Interviewer: The target is a helix-turn-helix protein from Pseudomonas: MNEFFPIECADSLHAIGALVKSRRLQNRQRQKDLAASLTISERTVRKIEAGDPSVELRSFMLVLWQLGLTQEVFQSRQQIEASSLASVQAPRKARVRLAGAKGDF

The starting minibinder is: GLSPAEEAEQAEFARLLGKVIAGYVHALMRALERDGENVERYEPEAEFSLEFMDNIIEGAPDPEIPRRFRRLRERFARVLERARAVARAS

Predicted complex (target, then binder):
């Protein structure tokens, strides 16, 4: 349970979850296909797409990584790989667009 | 080349993601403050969070992001150390 996740971050997490879903659909993947590729549960993928803060940061970042959503923002791609999962694939080259989310604070 | 609209979208996503990552770290700090005597259950996530913040601090091109994450990392390290002390006293 992540009852401590800040309420002021909830909209941002939801926006990223929507983007994760959009990118997965662009890749023509089912949720179970994405989950299998990362050795995580389908439920974890559903939670990430829903913006559920109960998902661990590691799993959240792995999904973003797999979908190519991190490399333009952080130089940390190689460091994430070094710190956690040898099986994590190199991000595909893709640009990220936020569908209607503008960081409403 | 990226249009001005695409550049704005990338910058906005960077802010969104940074905010969410900071949110996860804050949530972990609150959990450690409440449940510090069980700190060993959190050590894998804590270690990942420290390494991940270090990577952001070292690698982010915008100096604003490293500055914010340095302050967050310092606070997180103190909370983690306090939880470890509580666990040793238990």
């Amino acid at each position: 349970m992540n009852e401590f996740f800040p309420i002021e971050c909830a909209d941002s997490l939801h926006a990223i979850g929507a983007l994760v879903k959009s990118r997965r659909l662009q890749n023509r993947q089912r949720q179970k296909d994405l989950a299998a590729s990362l050795t995580i549960s389908e439920r974890t993928v559903r939670k990430i797409e829903a913006g559920d803060p109960s998902v661990e940061l590691r799993s959240f970042m792995l999904v973003l990584w797999q979908l190519g959503l991190t490399q333009e923002v952080f130089q940390s791609r190689q460091q994430i790989e070094a710190s956690s999962l040898a099986s994590v694939q190199a991000p595909r080259k893709a640009r990220v667009r936020l569908a209607g989310a503008k960081g409403d604070f | 080349g990226l249009s001005p609209a695409e550049e704005a979208e990338q910058a906005e996503f960077a802010r969104l993601l940074g905010k969410v990552i900071a949110g996860y770290v804050h949530a972990l700090m609150r959990a450690l403050e409440r449940d510090g005597e069980n700190v060993e259950r959190y050590e894998p996530e804590a270690e990942f969070s420290l390494e991940f913040m270090d990577n952001i601090i070292e690698g982010a091109p915008d100096p604003e992001i490293p500055r914010r994450f340095r302050r967050l990392r310092e606070r997180f390290a103190r909370v983690l150390e306090r939880a470890r002390a509580v666990a040793r006293a238990s």

Designer: However plausible, all structures and binding effects here are computed, not measured.

Interviewer: What does Phe13Ile/Leu16Phe/Phe52Gln do to the binder?

Designer: In helix 1, Phe13 contacts target Ile16, Leu19 and Leu69, and Leu16 contacts target Ser12 and Ile16. In helix 2, Phe52 meets target Met61. The mutant is predicted to be severely damaging. No reliable bound arrangement emerges, so contacts cannot show which substitution is responsible.

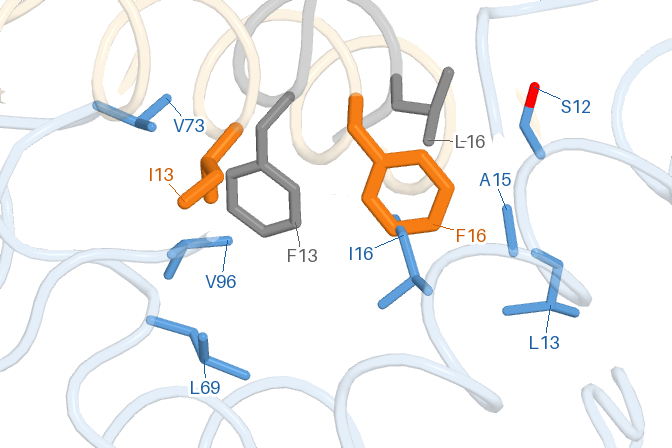
Phe13Ile/Leu16Phe is overlaid on the baseline pose, with old side chains gray, new ones orange, and target residues including Ser12, Ile16 and Leu69 blue. The close-ups each come from a single predicted structure, whose polar contacts are dashed; the description keeps to bonds found in a majority of the models.

Interviewer: And Leu17Met/Asn55Ser?

Designer: Leu17, in helix 1, nestles among target Ile16, Phe60, Leu64 and Val73; Asn55, in helix 2, has no lasting contact. Predicted affinity is much lower. Met17 loses target Ile16 and Phe60 and gains Thr70, while Ser55 stays unengaged. Branched leucine may fill this hydrophobic patch better.

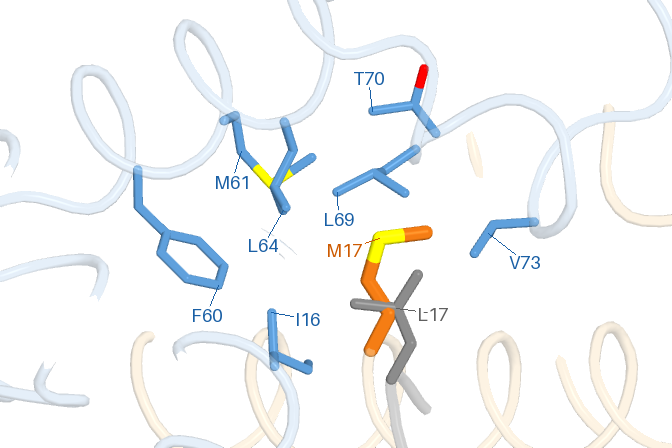
Leu17Met is shown with target Ile16, Phe60, Leu64 and Val73.

Interviewer: What about Ala27His?

Designer: Ala27, in helix 1, rests against target Phe4. The substitution is predicted to impair binding. Histidine hydrogen-bonds to the backbone of target Glu3 and Phe4, but the binder shifts, separating its Leu17 from target Ile16 and its Lys19 from target Glu8 and Cys9. The ring probably needs too much room.

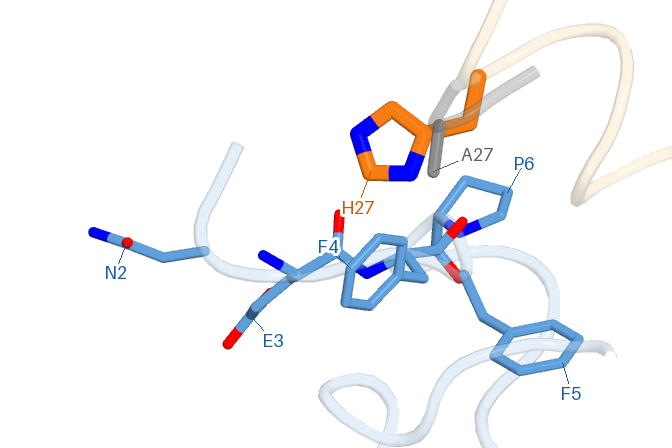
Ala27His appears beside target Glu3, Phe4 and Pro6.

Interviewer: How does Gly23Ser/Phe48Trp fare?

Designer: Gly23, in helix 1, grazes target Phe5, Pro6 and Cys9; Phe48, in helix 2, contacts target Leu57 and Arg58. The calculation disfavors the pair. Ser23 meets target Pro6, and Trp48 trades target Leu57 for Leu62. The binder shifts and loses the same Leu17 and Lys19 contacts, perhaps through added bulk at either site.

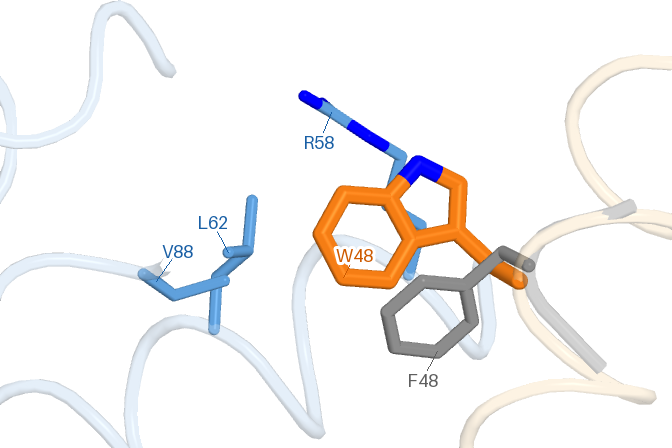
Phe48Trp is shown near target Arg58 and Leu62, with the old binder overlaid on the new pose.

Interviewer: And Lys19Arg/Tyr24His/Glu74Ala?

Designer: In helix 1, Lys19 touches target Cys9 and hydrogen-bonds to the Glu8 backbone. Tyr24 touches target Phe5, Leu57 and Phe60 and hydrogen-bonds to the Val55 backbone. Glu74, in helix 3, has no steady partner. The mutant is predicted to be deleterious. Both hydrogen bonds disappear, and His24 loses target Phe60. A smaller, more polar ring may suit those hydrophobic neighbors poorly, though its effect isn't isolated.

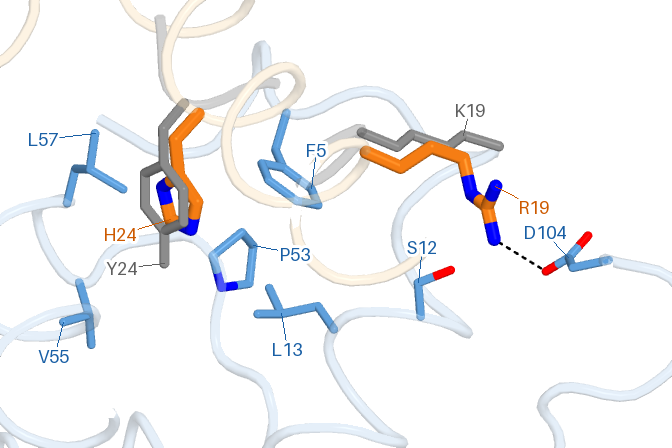
Lys19Arg/Tyr24His is shown with target Phe5, Ser12, Val55 and Leu57.

Interviewer: What happens with Pro61Lys?

Designer: This binder loop proline makes no persistent contact. The change is predicted to be neutral, so the starting design remains the baseline. Lys61 reaches target Gln75, apparently too little to matter alone.

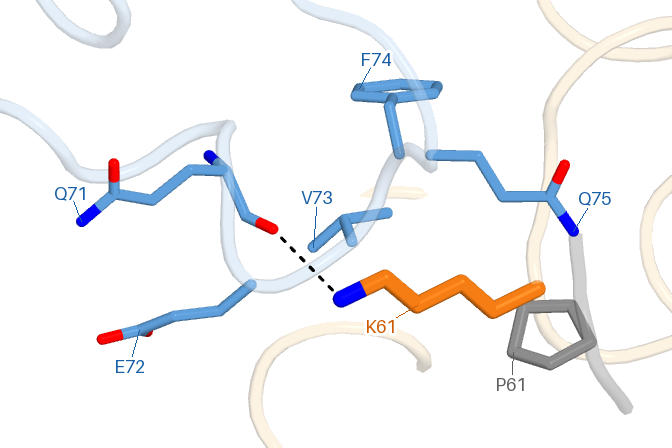
Pro61Lys appears alongside target Gln71 through Gln75.

Interviewer: And the combination Asn55Phe/Gly59Glu/Pro61Lys?

Designer: Of these binder residues, only Gly59, in helix 2, brushes the target, at Gln75. The mutant is predicted to be advantageous and becomes the baseline. Phe55 contacts target Phe74 and Ile80. Glu59 and Lys61 also meet target Phe74 and form backbone-to-backbone hydrogen bonds with target Gln75 and Val73, respectively. Covering an aromatic ring while pairing backbones plausibly helps, but no single substitution can be credited.

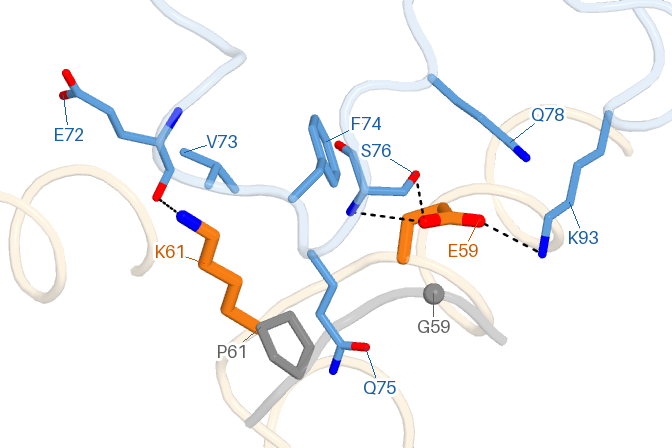
Gly59Glu/Pro61Lys is shown with target Glu72, Val73, Phe74 and Gln75.

Interviewer: What about Arg30Gln/Phe48Leu/Glu51Met?

Designer: Arg30, in helix 1, lies against target Phe4 and hydrogen-bonds to its backbone. In helix 2, Phe48 contacts target Leu57, Arg58 and Leu85, and Glu51 contacts target Ala90. The calculation strongly disfavors this mutant. The binder moves: Gln30 disengages, Leu48 keeps only target Arg58, and Met51 skims target Leu85. The shorter side chains at 30 and 48 may loosen separate anchors.

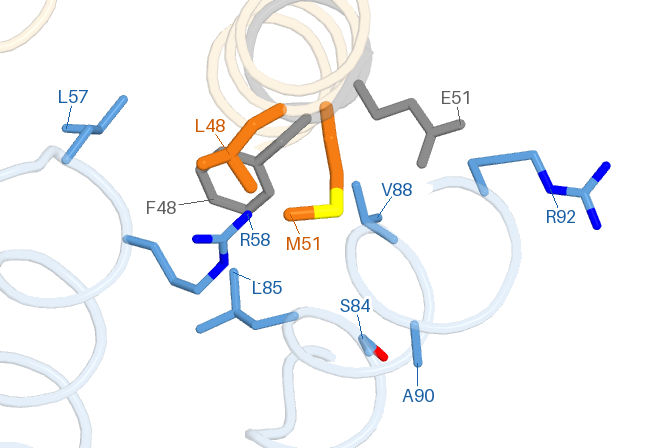
Phe48Leu/Glu51Met is shown near target Leu57, Arg58, Leu85 and Ala90.

Interviewer: How about Gln10Asn/Glu58Arg?

Designer: Gln10, in helix 1, contacts target Glu72; Glu58, in helix 2, grazes target Gln75. Predicted affinity is higher, and both substitutions join the baseline. Asn10 adds a hydrogen bond to target Glu72, while Arg58 only brushes target Ser83. The shorter amide may be better placed, although the charge reversal could also contribute.

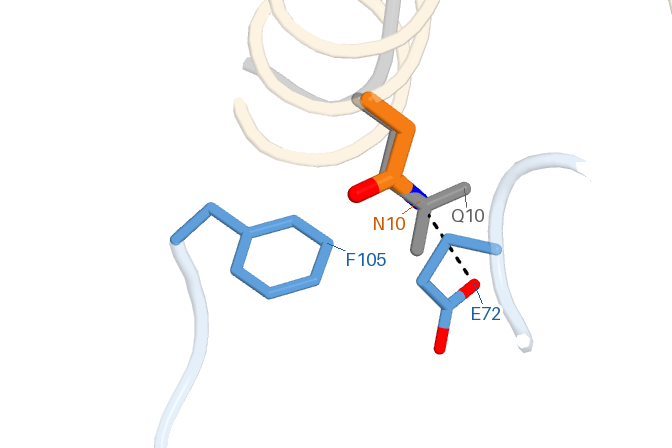
Gln10Asn appears with target Glu72 and Phe105.

Interviewer: And Glu9Asp/Ala14Leu/Lys61Arg?

Designer: In helix 1, Glu9 lacks a steady partner and Ala14 touches target Val73. Lys61 runs along target Gln71 through Gln75. The mutant is predicted to be damaging. Asp9 stays unengaged, Leu14 still meets target Val73, and Arg61 approaches target Arg77. Binder Leu17 also loses target Leu64. Repulsion between the arginines or crowding by the new leucine could be responsible.

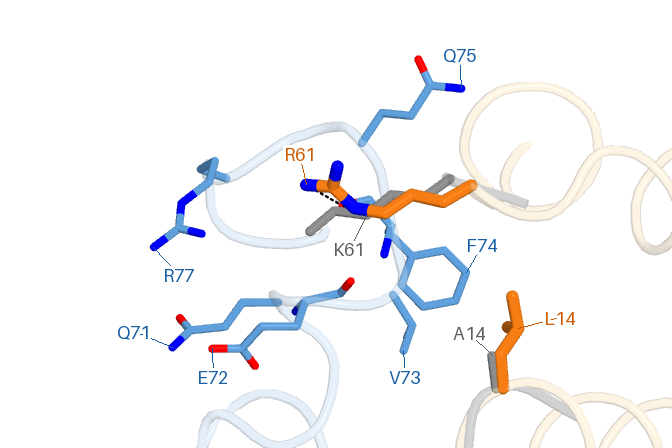
Ala14Leu/Lys61Arg is shown with target Val73, Phe74 and Arg77.

Interviewer: What does Tyr24Met do?

Designer: Binder Tyr24 currently touches target Phe5 and Leu57 and hydrogen-bonds to the Val55 backbone. Methionine is predicted to be tolerated, without gain, so tyrosine stays. Met24 loses the hydrogen bond but contacts target Phe5, Leu57 and Phe60, suggesting that hydrophobic packing can suffice here.

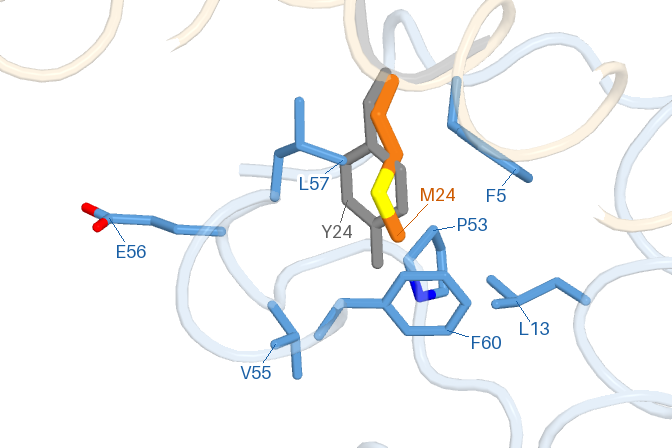
Tyr24Met appears among target Phe5, Val55, Leu57 and Phe60.

Interviewer: And Val20Met/Leu28Lys?

Designer: Both are in helix 1, Val20 against target Ser12, Leu13, Ile16 and Phe60, and Leu28 against target Met1. Predicted affinity is lower. The new residues keep similar partners, but binder Leu17 loses target Phe60 and Leu64. The longer methionine may pry that neighbor away, though Lys28 could share the blame.

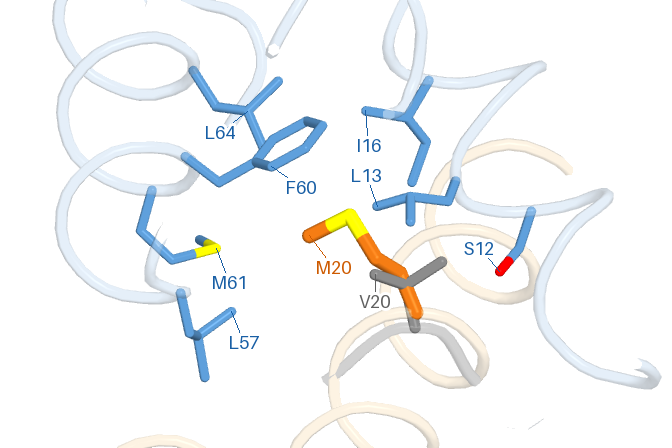
Val20Met is shown with target Ser12, Leu13, Ile16 and Phe60.

Interviewer: What about Phe52Leu?

Designer: Binder Phe52 rests on target Met61. The substitution is predicted to improve binding and enters the baseline. Leu52 reaches both target Leu57 and Met61, and binder Phe48 gains target Met61, although some other contacts lapse. The smaller hydrophobic side chain may let helix 2 settle more snugly.

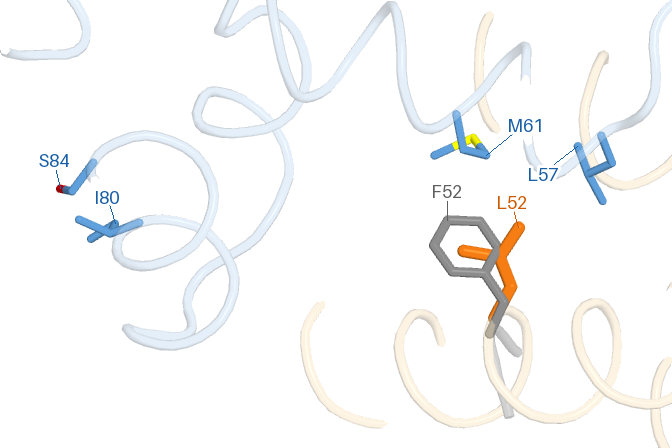
Phe52Leu appears beside target Leu57 and Met61.

Interviewer: How does Leu2Ile/Glu9Arg/Phe13Trp fare?

Designer: Leu2, in a binder loop, grazes target Arg95, and Glu9 grazes target Arg97. Phe13 contacts target Ile16, Leu19, Leu69 and Val73. Predicted affinity is essentially unchanged, and the baseline stands. Ile2 and Arg9 are unengaged, while Trp13 keeps those partners and hydrogen-bonds to the backbone of target Leu69. The site seems to accommodate a larger aromatic ring.

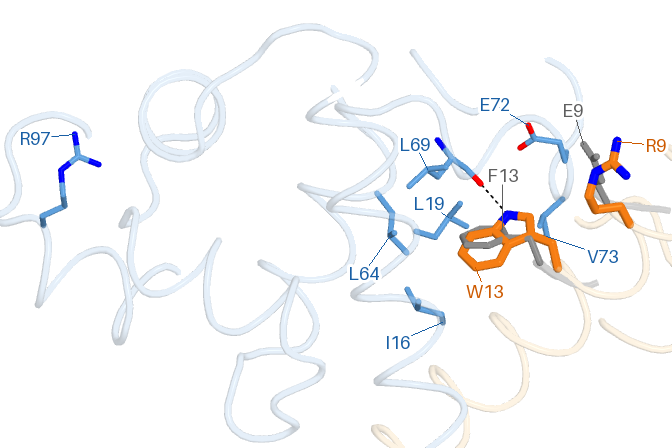
Glu9Arg/Phe13Trp is shown with target Ile16, Leu19, Leu69 and Arg97.

Interviewer: And Gly23Phe?

Designer: Binder Gly23 lies just within reach of target Phe5, Pro6 and Cys9. The mutant is predicted to be highly deleterious. Phe23 meets target Cys9, but the binder shifts, detaching its Lys19 from target Glu8 and Cys9 and its Ala27 from target Phe4. Glycine probably permits a close approach, which also fits the earlier serine-containing mutant.

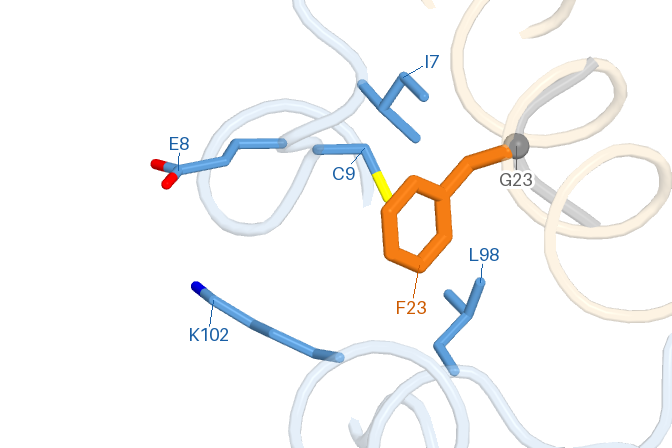
Gly23Phe is shown near target Glu8 and Cys9, with the old binder overlaid on the new pose.

Interviewer: What about Lys19Arg alone?

Designer: Binder Lys19 still engages target Cys9 and the Glu8 backbone. Arginine is predicted to be neutral and is not carried forward. The pose shifts, and Arg19 hydrogen-bonds to target Ser12, possibly an even trade. This casts more suspicion on Tyr24His in the earlier triple mutant, although the baseline differs.

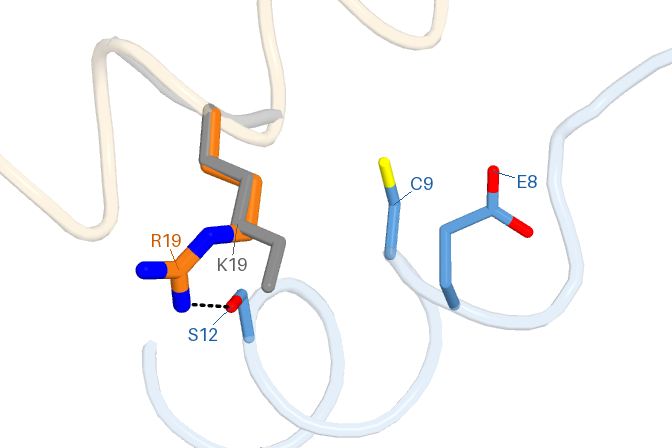
Lys19Arg is shown near target Glu8, Cys9 and Ser12, with the old binder overlaid on the new pose.

Interviewer: Which design is best overall?

Designer: The one carrying Gln10Asn/Phe52Leu/Asn55Phe/Glu58Arg/Gly59Glu/Pro61Lys. It is strongly favored over the start by the calculation, with a confidently modelled interface: GLSPAEEAENAEFARLLGKVIAGYVHALMRALERDGENVERYEPEAEFSLELMDFIIREAKDPEIPRRFRRLRERFARVLERARAVARAS

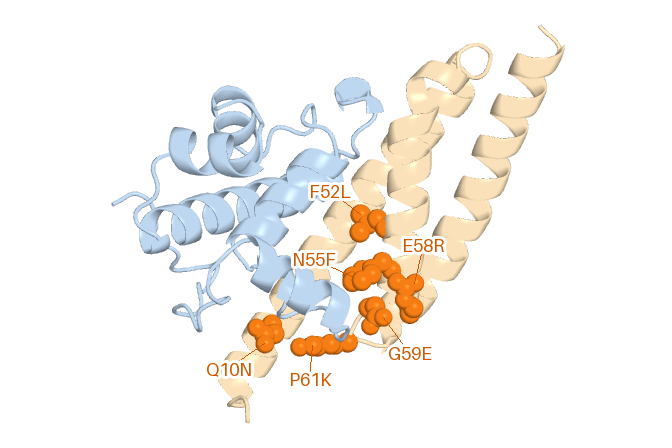
The final complex shows the target in pale blue, the binder in pale orange, and side chains that differ from the start as orange spheres.

Interviewer: So what does this target want from a binder?

Designer: The predictions favor a hydrophobic face on helix 1, covering target Phe5, Ile16, Phe60 and their neighbors: an aromatic ring at binder position 13, leucines at 16 and 17, compact valine at 20, and tyrosine or methionine at 24. They favor keeping Gly23 and Ala27 small and Arg30 against target Phe4, while position 19 accepts lysine or arginine.

On helix 2, they favor Phe48 and Leu52 over target Leu57 and Met61. Binder Phe55, Glu59 and Lys61 are favored as a group, surrounding target Phe74 and pairing with the adjacent backbone. Asn10, beside target Glu72, is favored together with Arg58.

The clearest predicted liability is bulk at binder positions 23 and 27. The combined mutants also argue, less conclusively, against methionine at 17 or 20, polar replacements at 24 or 52, resizing Phe48, and placing positive charge near target Arg77.